# Designing a nanobody against a HicA family toxin

The target is a bacterial HicA family toxin from a type II toxin-antitoxin system.

Target sequence: MRKVEINRDKTYSSSELIKILEADGWQIHKVEGSHHQFKHPTKKGKVTVKHPDKNVPLPTTRAIWKQAGLL

Starting nanobody, numbered sequentially rather than by an antibody scheme: ELQLVESGGGLVQAGGSLTVSCAASGSNVRIYNEGWSRQAPGKERELVAEIGLFDTTNYADTVKGRFTISRDNAKNTLYLQMNSLKPEDTAMYYCAALALYKGSKKVQRYWGQGTQVTVSG

Modelled complex:
């Protein structure tokens, strides 16, 4: 499918995170306030991103990558 | 209730071009992802093109370089420009959207009724 590249030492905006998730095949599933939850057709689990957020702190960014199976 | 109405299908010669459109209407609904899928007789419906939350586009390998998805948010209309058409592109083309109604938490997929594209030659 699509190959995505991430930098584990970079912080990202929520829109950048969502673009990468969508490129990896994650699809919007639920929205509760600012919390956007994504699911993947072949990967287990879910990924939640607060949007909008101009700069997602590095620990949160890394947690999102780990949940998405990109770390 | 979100309604998706496709138009612009028809008969076209191989090598030709065609634009199909999808008009979206509905109140108290937010649209997230939109896309086009197609289904030829006896085959499963397949994704053709998708446009995401921030205009990121994705295409099936079989249409890359020939088809372009776009949308006009002011008109609530999704487009698929199809160039260099081949007989194997013949199918019913369906508009789809992932959307959320106000007061709901779950995003759901909605489909239009389809528009037929037939490529001769």
């Amino acid at each position: 499918m699509r190959k995505v590249e991430i930098n584990r030492d970079k912080t990202y905006s929520s829109s950048e995170l969502i673009k990468i998730l969508e490129a990896d095949g994650w699809q919007i599933h639920k929205v509760e306030g600012s919390h956007h939850q994504f699911k993947h057709p072949t990967k287990k689990g879910k990924v939640t991103v607060k949007h909008p957020d101009k700069n997602v702190p590095l620990p949160t960014t890394r947690a999102i990558w780990k949940q998405a199976g990109l770390l | 209730e979100l309604q998706l109405v496709e138009s612009g299908g028809g008969l076209v010669q191989a090598g030709g071009s065609l634009t199909v459109s999808c008009a979206a209407s509905g109140s108290n609904v937010r649209i997230y992802n939109e896309g086009w899928s197609r289904q030829a007789p006896g085959k499963e419906r397949e994704l053709v093109a998708e446009i995401g939350l921030f205009d990121t586009t994705n295409y099936a390998d079989t249409v890359k370089g020939r088809f372009t998805i776009s949308r006009d948010n002011a008109k609530n209309t999704l487009y698929l420009q199809m160039n260099s058409l081949k007989p194997e592109d013949t199918a019913m083309y369906y508009c789809a959207a992932l959307a959320l109604y106000k007061g709901s938490k779950k995003v759901q997929r909605y489909w239009g009724q389809g528009t037929q594209v037939t490529v001769s030659g």

All structures and binding outcomes here are computed predictions, and none has been measured.

## 1. Val107Leu

In the starting design, our first reference, CDR3 residue Val107 rests against target Ile28 and His29 and pairs backbones with His29. The leucine candidate scores below the reference. It yields no reliable pose, so any explanation is tentative, but valine's β-branching may better suit pairing with a target strand.

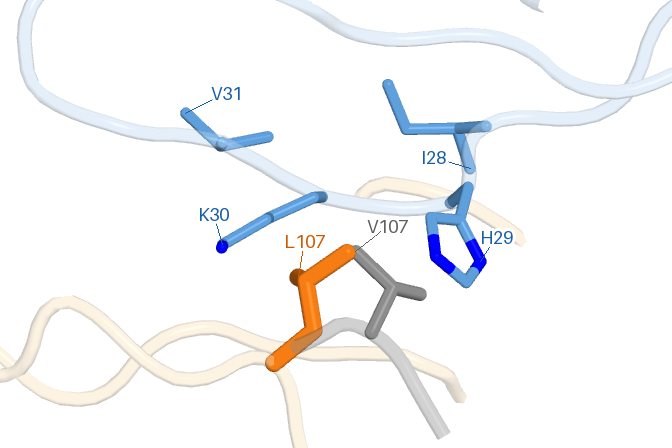
Val107Leu beside target Ile28 to Val31, with the old side chain gray, the new one orange and target residues blue. The close-ups each come from a single predicted structure, whose polar contacts are dashed; the text follows the consensus of the predictions, so the two can differ.

## 2. Lys106Leu/Val107Asn/Arg109Thr

Val107 changes along with two CDR3 neighbours: Lys106, which grazes target His29 and Lys30, and Arg109, which grazes target Gln27. The combination is predicted to diminish binding. The complex cannot be modelled with confidence. Losing valine is a plausible cause again, although the three effects cannot be separated.

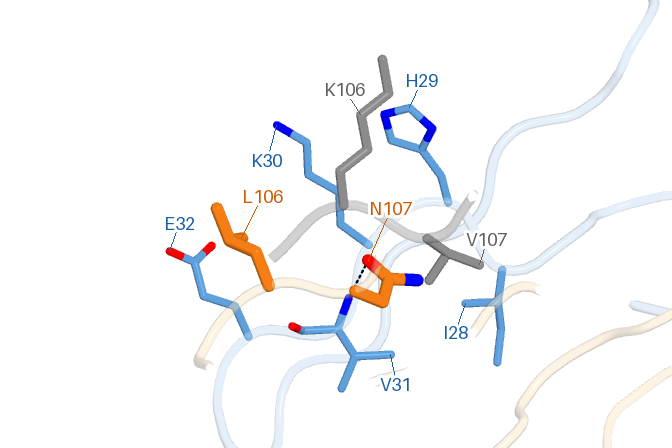
Val107Asn and Lys106Leu along target residues Ile28 to Glu32.

## 3. Leu53Trp

Leu53 in CDR2 contributes only a backbone hydrogen bond to target Glu22. Tryptophan is predicted to boost binding, and this candidate becomes the reference.

Trp53 keeps that bond and reaches target Ile18, Ile28, His36 and His51. Its broad indole probably fills a hollow between the target's helix and strands that leucine cannot span. Binder Phe54 and Thr56 also gain contacts with the helix, while Tyr32, Asn33 and Leu98 lose contacts.

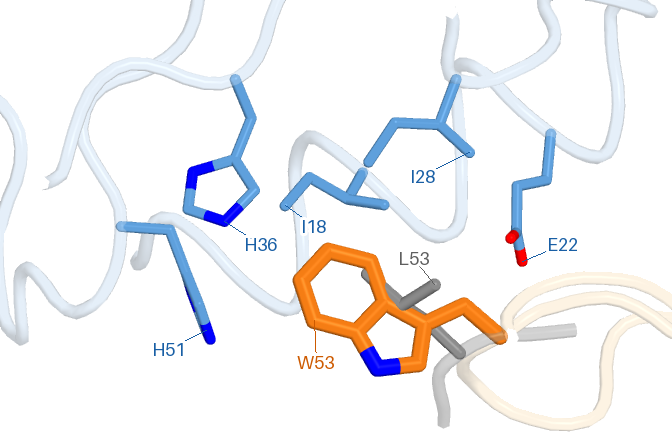
Leu53Trp among target Ile18, Glu22, Ile28, His36 and His51.

## 4. Leu98His

CDR3 residue Leu98 now lies against target Gln27. Histidine is predicted to be neutral, so leucine stays. His98 makes no lasting target contact, and binder Asn58 loses its hydrogen bond to target Arg2, which suggests that neither lost interaction matters much.

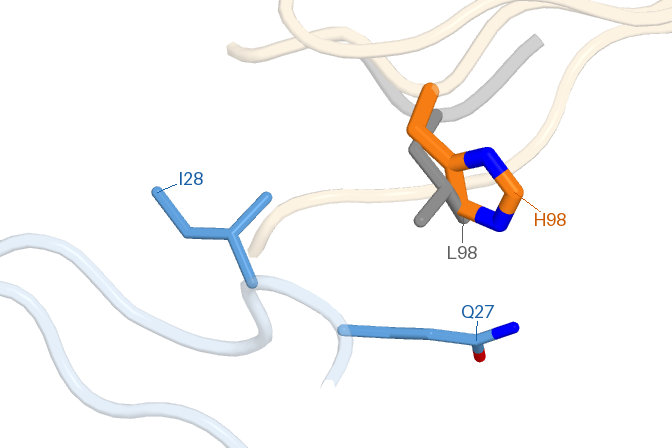
Leu98His near target Gln27 and Ile28.

## 5. Gly52Asn/Trp53Ala/Leu98Ile

Binder Gly52 only brushes target Glu22, Trp53 occupies the hollow, and Leu98 meets target Gln27. This candidate comes out far behind in the prediction, with no trustworthy pose. Cutting the indole down to a methyl group is the likeliest cause, though the other substitutions may contribute.

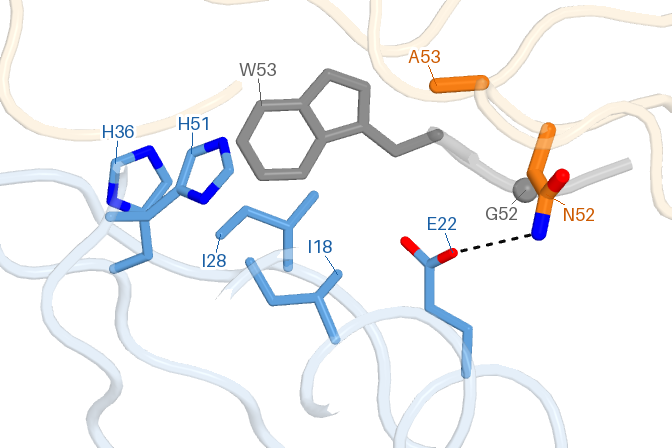
Trp53Ala and Gly52Asn with target Ile18, Glu22, Ile28, His36 and His51.

## 6. Gly52Tyr

Here Gly52, with its faint contact to target Glu22, changes alone. The candidate scores above the reference and replaces it.

Tyr52 lies against target Glu22 and Gln27, and binder Phe54 now also presses on Glu22. Binder Thr56 and Leu98 let go of target Ala23 and Gln27, respectively. The ring probably helps by covering surface that glycine leaves bare.

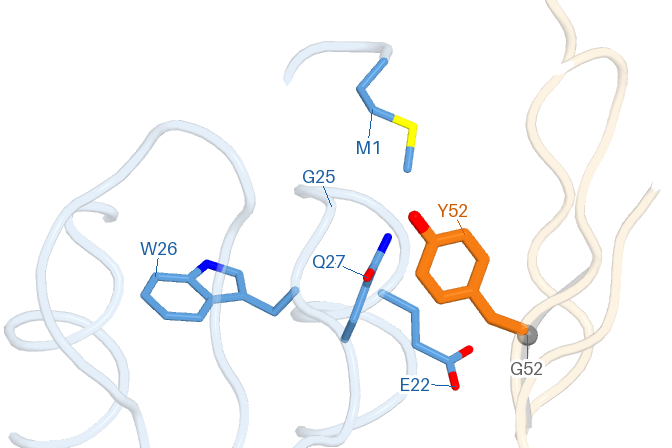
Gly52Tyr near target Glu22, Gly25, Trp26 and Gln27.

## 7. Trp53Leu

With Tyr52 in place, the original leucine replaces Trp53, which touches target Ile18, Ile28, His36 and His51. The substitution is predicted to be strongly deleterious. Leu53 retains only the backbone bond to target Glu22, and binder Phe54 and Thr56 lose their hydrogen bonds to that residue. Tyr52 apparently cannot make up for a vacated hollow.

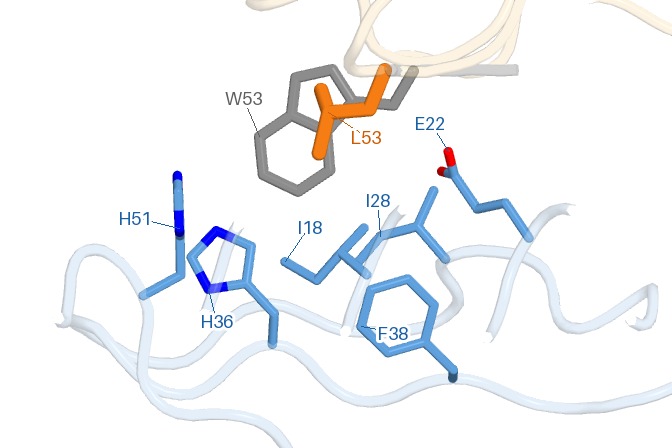
Trp53Leu amid target Ile18, Glu22, Ile28, His36, Phe38 and His51.

## 8. Leu100Tyr

Leu100 in CDR3 makes a hydrophobic contact with target Val31. The tyrosine candidate scores far below the reference. Tyr100 still touches Val31, and among small shifts elsewhere, binder Thr56 loses its hydrogen bond to target Glu22. The ring may be too bulky, but the contacts do not explain so large a drop.

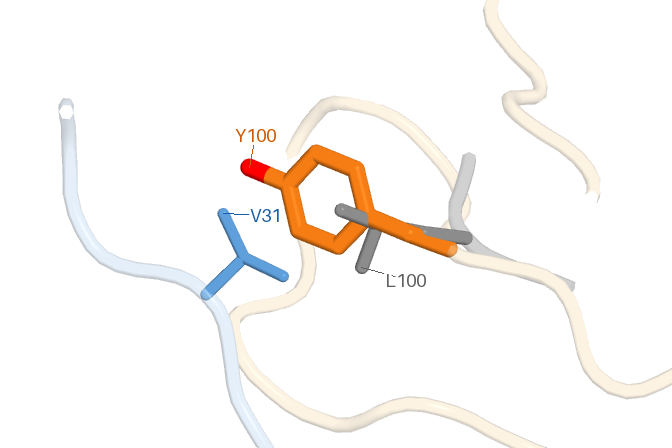
Leu100Tyr beside target Val31.

## 9. Tyr52Arg/Phe54Met/Lys106Glu

Binder Tyr52 covers target Glu22 and Gln27. Phe54 touches target Ser15, Ile18, Glu22 and His51, with backbone bonds to Lys19 and Glu22, while Lys106 skims target His29 and Lys30. Together the substitutions are predicted to be beneficial, and all three enter the reference.

Arg52 lies against Glu22, and Met54 covers Ser15, Ile18 and Lys19 while keeping the backbone bond to Glu22. Glu106 forms a salt bridge with Lys30, and binder Trp53 now reaches target Phe38. Better charge matching is a reasonable explanation, since an acid now faces a lysine and an arginine sits by a glutamate, but no single substitution can take the credit.

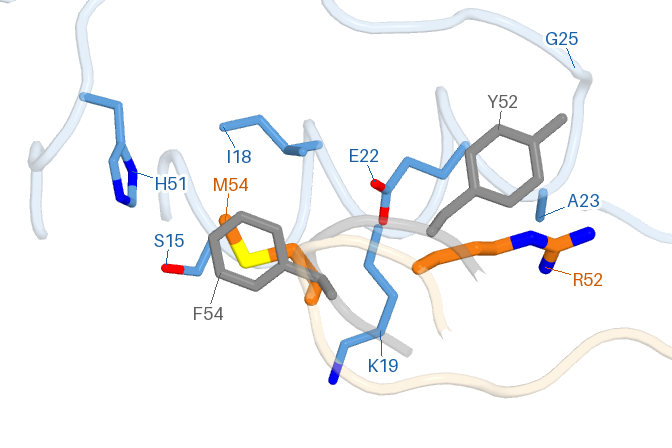
Phe54Met and Tyr52Arg with target Ser15, Ile18, Lys19, Glu22 and His51.

## 10. Lys105Thr

Lys105 in CDR3 pairs backbones with target Val31 and forms a salt bridge with Glu32. Threonine scores level with the reference and is not adopted. It preserves the backbone bond and nestles against target Lys30, Val31 and Glu32. Either the salt bridge is dispensable or the new packing offsets its loss.

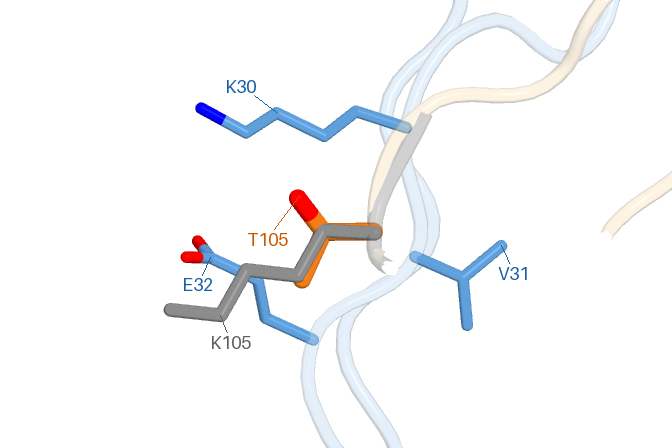
Lys105Thr alongside target Lys30, Val31 and Glu32.

## 11. Met54Arg

Binder Met54 lies on the target helix at Ser15, Ile18 and Lys19. Arginine is predicted to diminish binding sharply. Arg54 finds no stable contact, and a new salt bridge from binder Asp55 to target Lys19 does not rescue the candidate. A positive charge probably fits poorly between hydrophobic Ile18 and positive Lys19.

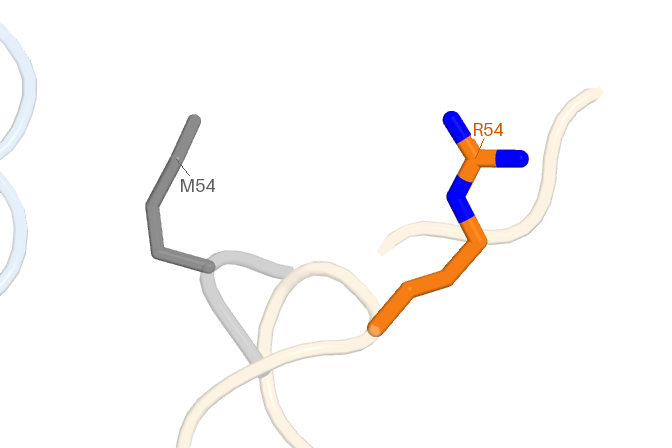
Met54Arg with the old binder laid onto the new pose, where no target residue is close enough to draw.

## 12. Trp53Leu

Leucine is tried again, now between Arg52 and Met54, where Trp53 touches target Ile18, His36, Phe38 and His51. It comes out far behind in the prediction. Leu53 does reach Ile18 and Phe38 this time but misses both histidines, suggesting that partly filling the hollow is not enough.

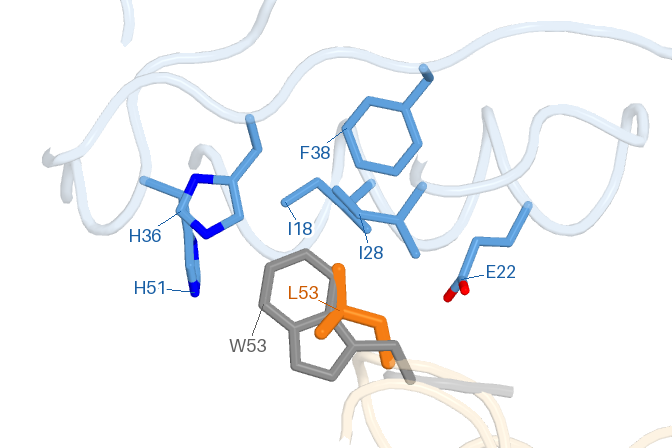
Trp53Leu with target Ile18, Glu22, Ile28, His36, Phe38 and His51.

## 13. Trp53Tyr/Leu100Ile/Lys105Ala

These substitutions affect binder Trp53 in the hollow, Leu100 on target Val31, and Lys105 with its bridge to target Glu32. The candidate scores below the reference.

Tyr53 touches target Ile18 and hydrogen-bonds to His36, but loses Phe38 and His51. Ile100 still meets Val31, and Ala105 keeps the backbone pairing without the salt bridge. Since candidate 10 tolerates losing that bridge, the smaller ring is the leading suspect, though it is not tested alone.

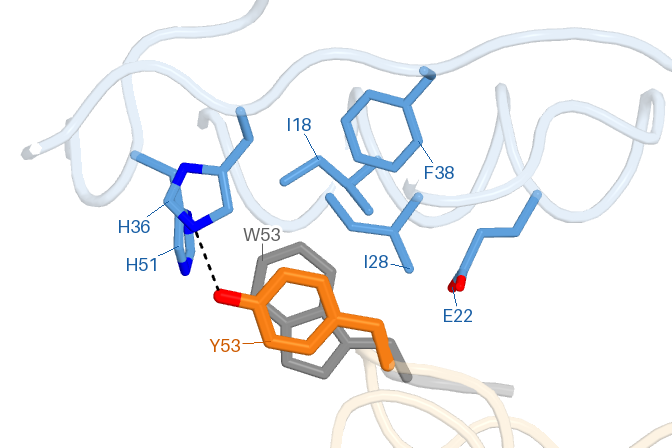
Trp53Tyr among target Ile18, Glu22, Ile28, His36, Phe38 and His51.

## 14. Arg52Asn/Met54Glu/Arg109Lys

Binder Arg52 rests on target Glu22, Met54 covers the helix, and Arg109 hardly reaches target Gln27. The set is predicted to be strongly deleterious.

Asn52 adds a hydrogen bond to Glu22, and Lys109 remains peripheral. Glu54 exchanges methionine's packing for hydrogen bonds to target Ser15 and His51, while binder Trp53 loses target Phe38 and its backbone bond to Glu22. As with Arg54, a charge here may unseat CDR2, although the other substitutions could share the blame.

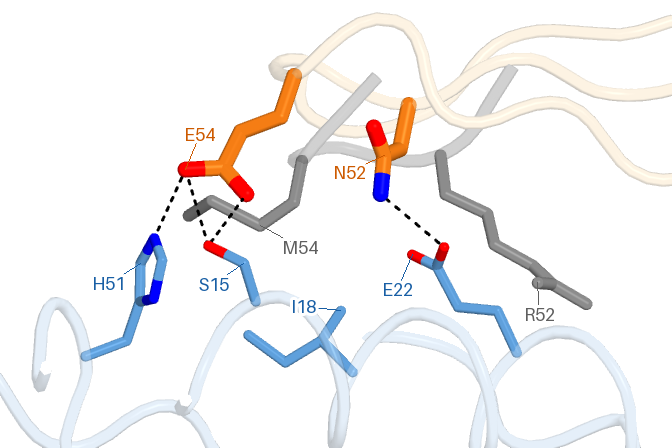
Met54Glu and Arg52Asn near target Ser15, Ile18, Glu22 and His51, with the old binder laid onto the new pose.

## 15. Asn33Tyr/Leu100Pro/Lys105Arg

Asn33 in CDR1 lightly brushes target Glu22 and Ile28, while binder Leu100 and Lys105 engage target Val31 and Glu32. The result scores far below the reference. Neither Tyr33 nor Pro100 holds a target contact, and Arg105 keeps the backbone pairing but not the salt bridge. Proline may distort CDR3 as well as giving up Val31, but its effect is not isolated.

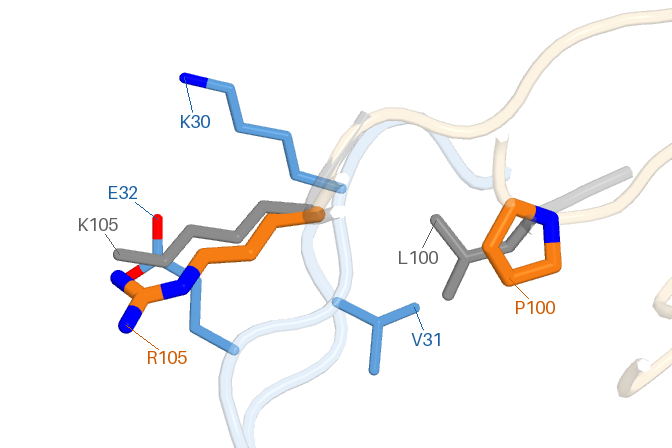
Lys105Arg and Leu100Pro beside target Lys30, Val31 and Glu32.

## 16. Arg109Trp

Binder Arg109 sits at the rim, just within reach of target Gln27. Tryptophan is predicted to be neutral, and the reference stands. Trp109 is similarly detached, which probably explains the tolerance, although binder Leu98 picks up contacts with target Gln27 and Ile28.

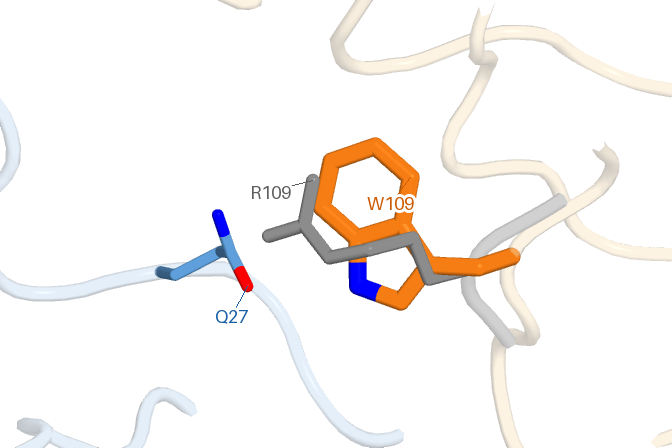
Arg109Trp near target Gln27.

## The final design and what the target wants

The best design is candidate 9, which carries Gly52Arg/Leu53Trp/Phe54Met/Lys106Glu relative to the start. It scores far above the starting design and has a confidently predicted interface.

Final sequence: ELQLVESGGGLVQAGGSLTVSCAASGSNVRIYNEGWSRQAPGKERELVAEIRWMDTTNYADTVKGRFTISRDNAKNTLYLQMNSLKPEDTAMYYCAALALYKGSKEVQRYWGQGTQVTVSG

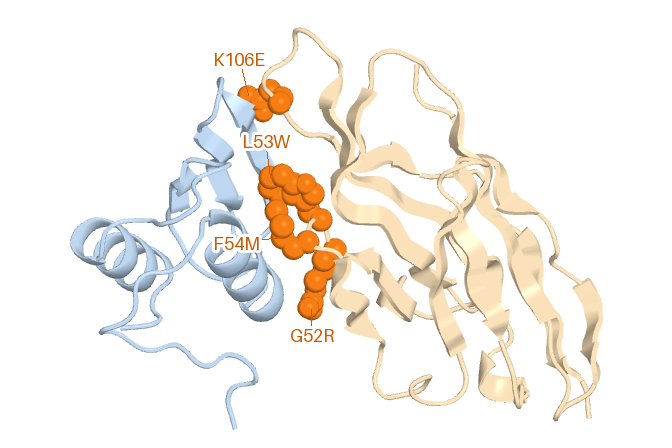
The final complex, with the target pale blue, the binder pale orange and side chains that differ from the start as orange spheres.

In CDR2, the predictions most clearly favor tryptophan at binder position 53, spanning target Ile18, His36, Phe38 and His51. Position 54 appears to want an uncharged, hydrophobic side chain against the helix, such as methionine or phenylalanine. At position 52, tyrosine improves on glycine, and the final arginine likewise covers target Glu22.

In CDR3, the predictions favor keeping the backbone pairing of positions 105 and 107 with target Val31 and His29, with valine at 107 and leucine at 100. Glutamate at 106 complements target Lys30, though it is only tested in combination. Positions 98, 105 and 109 each tolerate the one substitution tried there alone.

The predictions argue against shrinking Trp53, placing a charge at 54, replacing Val107, or putting tyrosine, and possibly proline, at 100. Where packing at 53 or 54 is lost, new polar contacts do not restore the predicted binding.